A minibinder for a Streptomyces carrier domain

The binder covers a mostly helical surface on a carrier domain-containing protein from Streptomyces. Isoleucine, methionine, valine and phenylalanine give this surface a hydrophobic patch, accompanied by small polar residues, an aspartate and several arginines.

The target sequence, which may be one domain of the protein: MERSTASEPPTLDELREAVAGLLGTTPEDIPVDGNLLQLGVDSICVMRLVNGWRRAGLRVSSRELFAEPTLLAWHRHLDALGHDTSGEARR

The starting binder: NKLEKFAERFAKNILRRVKKSKGKKEAKKDIEKDYELFKKAIEKNSKDKEIAKRAISNFLEFMIYVAESDDDDDLKEGIRLFLSSFKRILQ

A model of the two together, with the target as the first chain:
Amino acid sequence: MERSTASEPPTLDELREAVAGLLGTTPEDIPVDGNLLQLGVDSICVMRLVNGWRRAGLRVSSRELFAEPTLLAWHRHLDALGHDTSGEARR
Amino acid sequence: NKLEKFAERFAKNILRRVKKSKGKKEAKKDIEKDYELFKKAIEKNSKDKEIAKRAISNFLEFMIYVAESDDDDDLKEGIRLFLSSFKRILQ
């Protein structure tokens, strides 16, 4: 019996492309450390992203996304969720 | 204006029902009824079918978001995101 693999969290490039698609622009126009809300990611875009990621098994909270609204922060959070949901702060 | 106040009241009632029915399957029937009521209200009060479709789609995303949320702060953010998007769609 083959085990179904859960979707891998998106790479930074995949995330950048997804956000560029929502904004109607190219990935090069989105700095990885730029504020996505100021770049035009609106409220429904965030809800759609969160809903889609949750359906793929990534239990992300919009609160964490808004705390640091950058591609780098979002990628770190999604990556941590995809590998382990018990991420404790060791620092 | 009037639709914005309707949407605000409607979303707050949804939030109250989600909080009261936590862990109960009866909430599914209430969600379907809420969707139909919202859809009818938007269709009756919007002369632009494309604006109505966007408003109804955004409400559906809000319903999914709230149904999948476990955190009160996330629920409150969901309602703010929905209302912000709804307001922009009706412009």

All structures and binding outcomes here come from computation, and none has been measured.

The starting binder uses its third and fourth helices. On helix 3, N58 and E61 rest against target I44, E61 also meets target R48 and N51, and Y65 lies against target M47, V50 and S62. On helix 4, L81 sits against target S43, M47 and F66. Salt bridges supplement this packing. Each mutant is made from, and compared with, the best design so far, called the incumbent.

The first mutant, E61D/D71L/D74E/F82Y, is expected to be a much weaker binder than the start. It shortens the glutamate that reaches target I44, R48 and N51, removes the loop charge paired with target R63, lengthens the partner of target R54, and adds a hydroxyl near target M47. No reliable bound structure emerges, and the four effects cannot be separated.

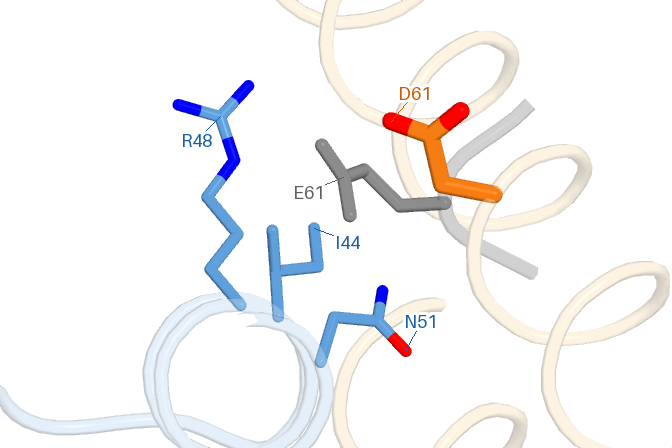
E61D beside target I44, R48 and N51, with the old side chain in gray, the new one in orange and target residues in blue. Here and below, any dashes link polar atoms that lie close in one sampled model; the description keeps to bonds found in a majority of the models.

R88K alone is expected to give a far weaker binder. The arginine on helix 4 forms a salt bridge with target D42, whereas the lysine mutant cannot be placed with confidence. Since the charge is kept, arginine's reach or its broad guanidinium group may be what matters.

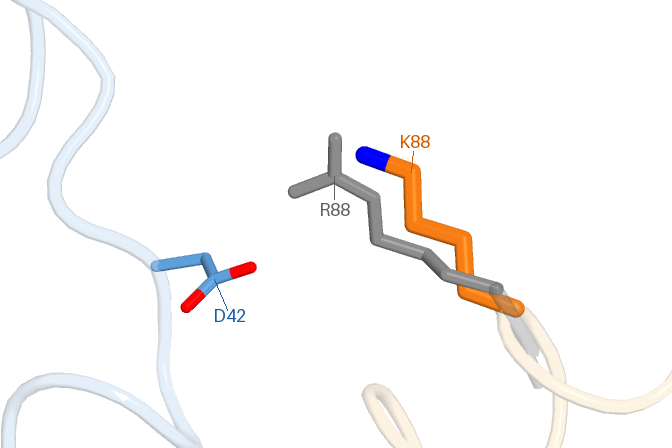
R88K near target D42, with the mutant laid onto the incumbent's pose.

With E61D/S69E/R88Y, the expectation is again a much weaker binder. Tyrosine cannot replace the charge facing target D42, position 61 loses reach, and a loop serine that grazes target R54 becomes acidic. The new contacts are too uncertain to read.

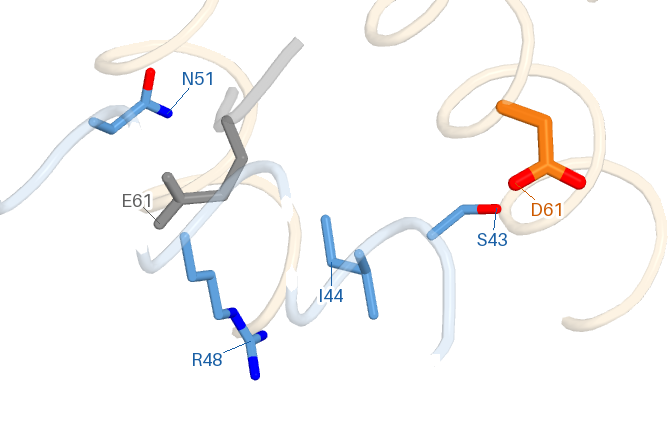
E61D, superposed on the incumbent's pose, with target S43, I44, R48 and N51.

F6Y/K49P/Y65A/E68N is expected to bind far more weakly, and it has no dependable pose. Alanine removes the ring lying against target M47 and V50, and asparagine cannot keep the salt bridge to target R59. Binder positions 6 and 49 have no steady target contacts to lose, although proline could disturb helix 3.

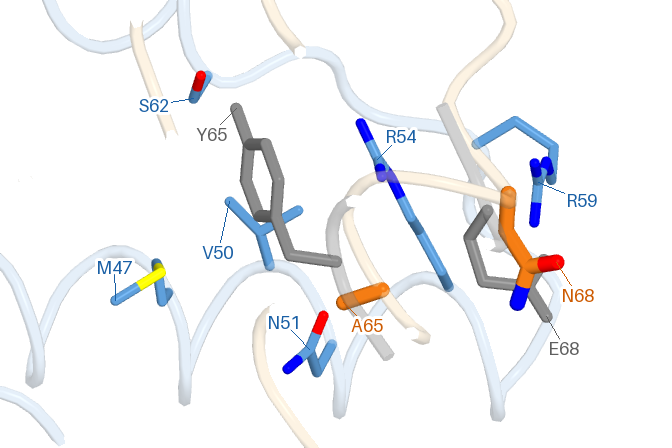
Y65A and E68N, overlaid on the incumbent's pose, with target M47, V50, N51, R54, R59 and S62.

I64D/E68N/D72A/S84M is expected to be a stronger binder. On helix 3, D64 keeps isoleucine's contact with target N51 and adds a salt bridge to target R55, a plausible source of the gain, though it is not tested alone. N68 gives up target R59 and only brushes target R54. A72 stays out of contact, and M84, like the serine before it, just skims target S43. The bridge from binder R88 to target D42 also disappears, so that bridge alone probably does not explain R88K. This mutant becomes the incumbent, carrying all four mutations forward.

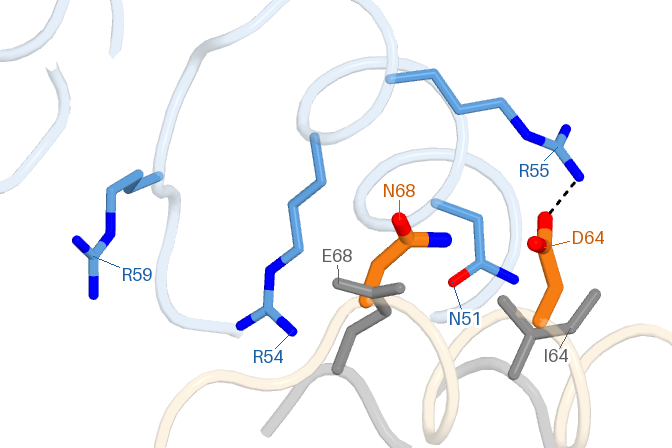
I64D and E68N with target N51, R54, R55 and R59.

G78M leaves expected binding about the same. Glycine on helix 4 hardly reaches target M47, while methionine nestles against target S43, M47, S62 and F66. Elsewhere, binder N58 and D74 gain hydrogen bonds to target R48 and S62, respectively, but E61 loses packing on target M47. More contact brings no clear benefit, and the incumbent stays.

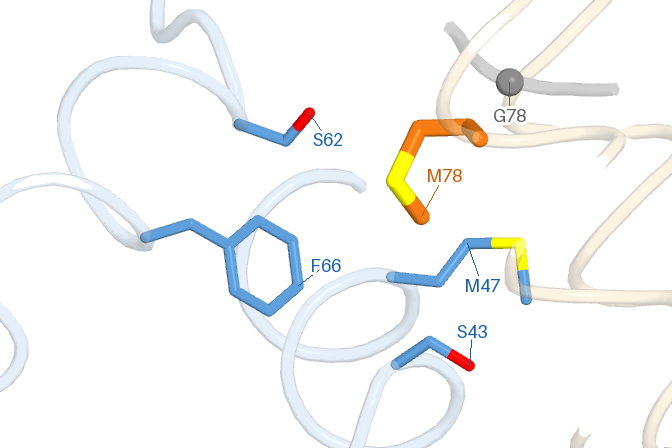
G78M among target S43, M47, S62 and F66.

A stronger binder is expected from L75R. Neither leucine nor arginine at this helix 4 position makes steady contact with the target, but binder Y65 gains a backbone hydrogen bond to target R54 and packing against target S62. The effect may therefore be indirect, perhaps a small change in how the helices sit. L75R joins the incumbent.

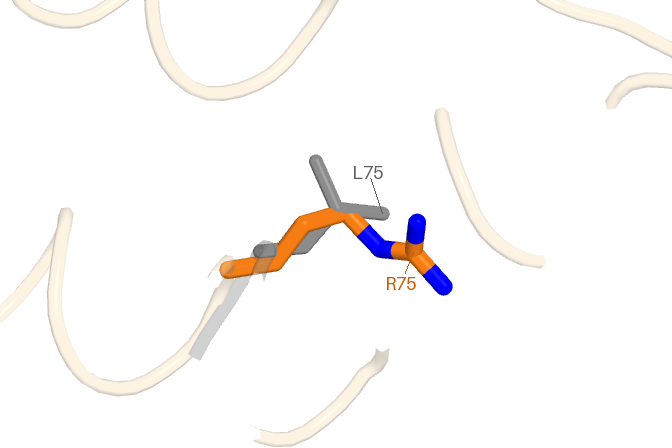
L75R, with no target residue close enough to be drawn.

S57D/Y65L/E77Y/G78H is expected to be a much weaker binder than this incumbent. D57 loses serine's hydrogen bond to target R48. L65 still touches target M47 and V50, but gives up tyrosine's hydrogen bonds and its contacts with target R54 and S62. On helix 4, Y77 now leans on target S62, R63 and F66, and H78 hydrogen-bonds to target S62. These additions apparently cannot offset the losses on helix 3.

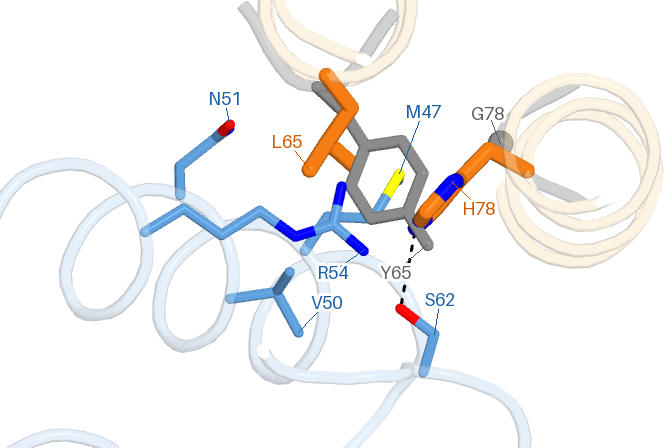
Y65L and G78H with target M47, V50, N51, R54 and S62.

For E61D/D64N/Y65F/F82L, expected binding is also far weaker. F65 preserves the ring packing and backbone hydrogen bonds to target N51 and R54, but has no hydroxyl to bond with target S62. Neutral N64 loses the bridge to target R55. D61 keeps its bridge to target R48 yet loses its side-chain hydrogen bond to target N51, while position 82 remains marginal. Together, these losses suggest that chemically conservative changes can be costly when they remove specific polar contacts.

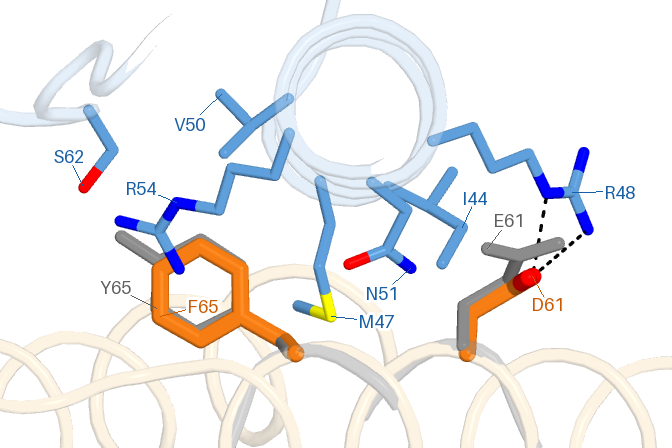
Y65F and E61D against target I44, M47, R48, V50, N51, R54 and S62.

N58Q/Y65S/E77D is expected to make a much weaker binder, with no convincing placement on the target. Serine retains a hydroxyl but lacks the ring that covers target M47 and V50 and carries that hydroxyl to target S62. This is a likely cause, although the changes at 58, against target I44, and at 77, near target S62 and F66, may contribute.

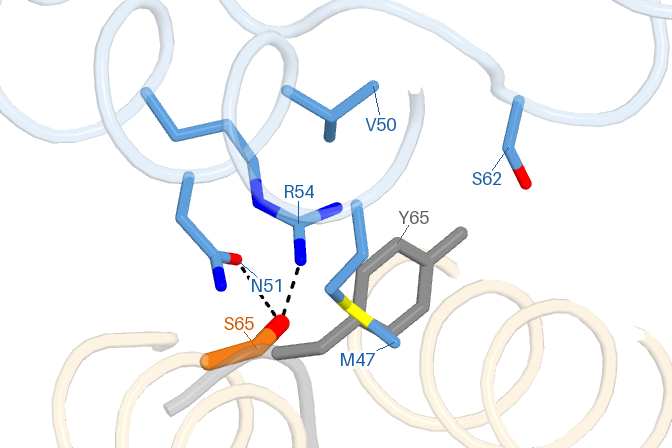
Y65S with target M47, V50, N51, R54 and S62.

N58R/N68Y/D74N/G78R is likewise expected to be a far weaker binder. It removes the acid paired with target R54, puts a large ring near that same residue, and introduces arginines by target I44 and M47. Added bulk and positive charge may suit this arginine-rich surface poorly, but no trustworthy pose is available to check.

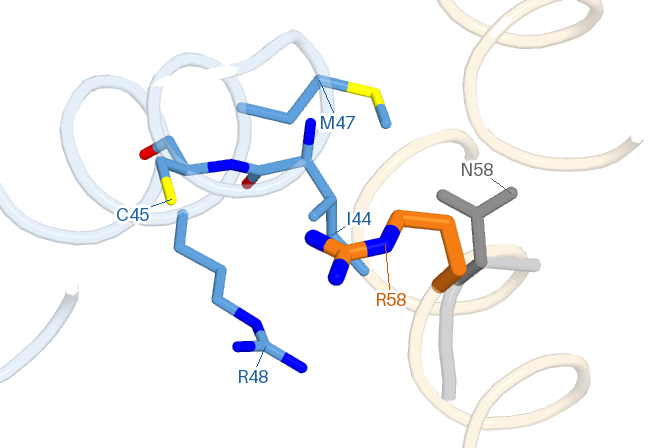
N58R, laid onto the incumbent's pose, near target I44, C45, M47 and R48.

Much weaker binding is expected of E61D/Y65E/G78D/L81I, whose position on the target is uncertain. It replaces the tyrosine ring and a glycine with acids close to hydrophobic target M47, where burying charge would probably be costly. It also shortens binder E61 and reshapes the leucine that meets target F66.

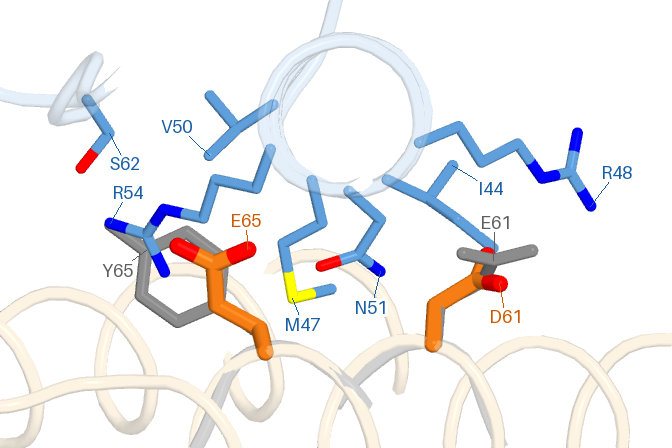
Y65E and E61D, superposed on the incumbent's pose, with target I44, M47, R48, V50, N51, R54 and S62.

G78A is expected to bind about as well as the incumbent and is not kept. Alanine, like glycine, makes only glancing contact with target M47. Taken with G78M, this suggests that position 78 has room for a nonpolar side chain but little need of one.

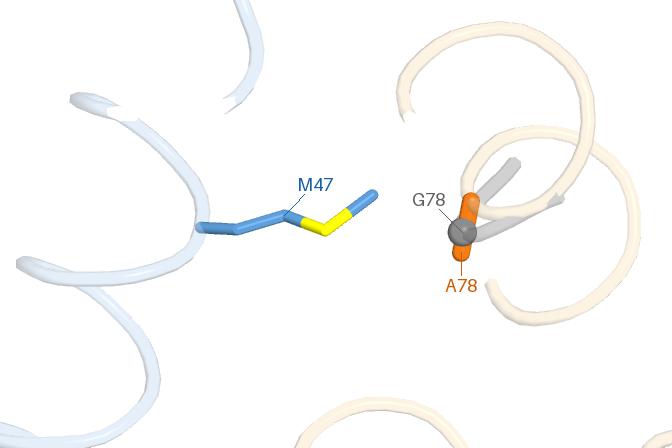
G78A beside target M47.

S57I/N58L/D64Q/L81I is expected to be a weaker binder. L58 still rests on target I44, and I81 keeps leucine's partners, target S43, M47 and F66. The visible losses are polar: I57 cannot hydrogen-bond to target R48, and Q64 offers target R55 a hydrogen bond in place of a salt bridge. These may account for the decline, though an altered fit at 58 or 81 is also possible.

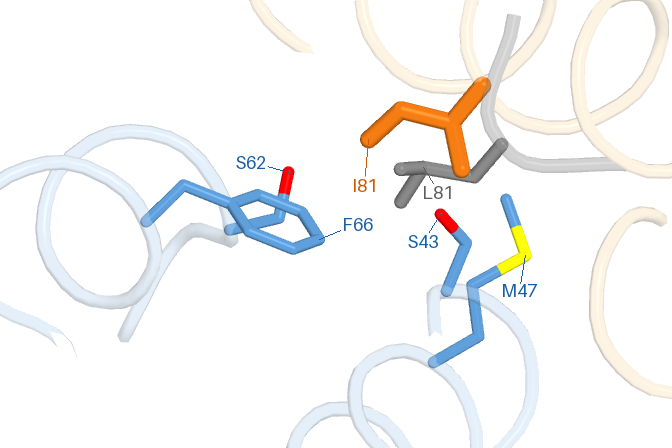
L81I with target S43, M47, S62 and F66.

Y65G/D74F/L81V/R88G gives what is expected to be a far weaker binder, without a credible bound structure. The tyrosine ring and the charge facing target R54 are gone, and valine has less reach toward target M47 and F66. Glycines at 65 and at 88, near target D42, may also loosen both binding helices.

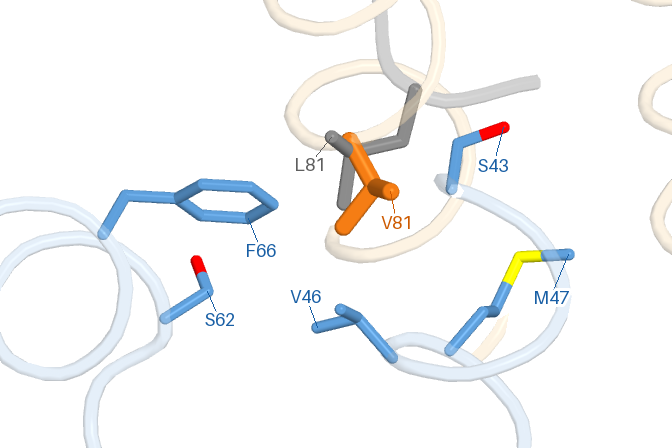
L81V with target S43, V46, M47, S62 and F66.

K24R/R54Q/E77D is expected to be a stronger binder. Binder positions 24 and 54 make no steady target contact before or after. On helix 4, E77 only grazes target S62 and F66, whereas the shorter D77 forms a salt bridge with target R63. That bridge is the most direct explanation, though E77D is never isolated and earlier appears in a poor mutant alongside Y65S. All three mutations are kept.

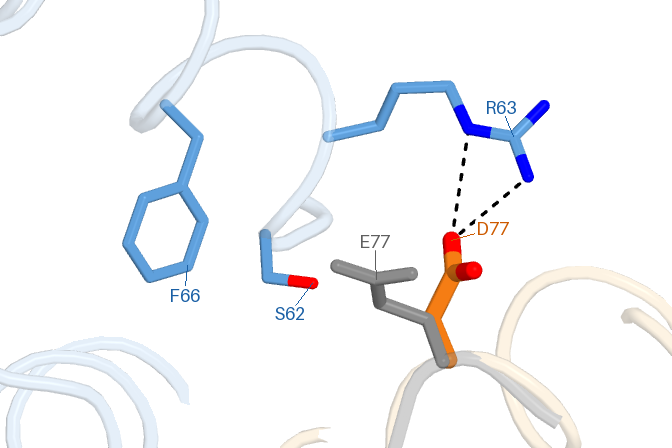
E77D with target S62, R63 and F66.

This last incumbent is the best design overall. It carries K24R/R54Q/I64D/E68N/D72A/L75R/E77D/S84M, has a confidently modelled interface, and is expected to be a much stronger binder than the start.

Its sequence: NKLEKFAERFAKNILRRVKKSKGRKEAKKDIEKDYELFKKAIEKNSKDKEIAKQAISNFLEFMDYVANSDDADDRKDGIRLFLMSFKRILQ

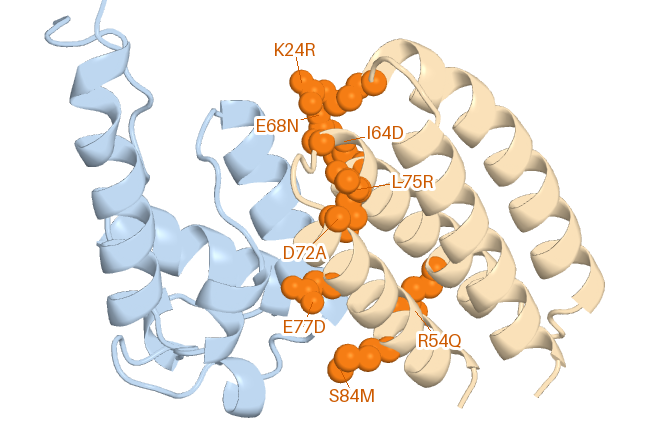
The final complex, with the target in pale blue, the binder in pale orange and side chains that differ from the start as orange spheres.

The predictions favor a binder that covers the target's hydrophobic patch and supplies acids to its arginines. Tyrosine suits position 65, with a ring for target M47 and V50 and a hydroxyl for target S62. Leucine suits 81, against target M47 and F66, while N58 and S85 cover target I44. Glutamate at 61 reaches both target R48 and N51. Every replacement at 61, 65 or 81 comes with weaker predicted binding, although always in company with other mutations.

Around this center, the favored design pairs binder D64, D70, D74 and D77 with target R55, R59, R54 and R63, respectively. Single mutations support arginine over lysine at 88, which again bridges to target D42 in the final model, and arginine over leucine at 75, outside direct contact. Position 78 can remain glycine. The predictions argue against shrinking the central side chains, placing charge beside target M47, or trading well-placed hydrogen bonds and salt bridges for extra bulk.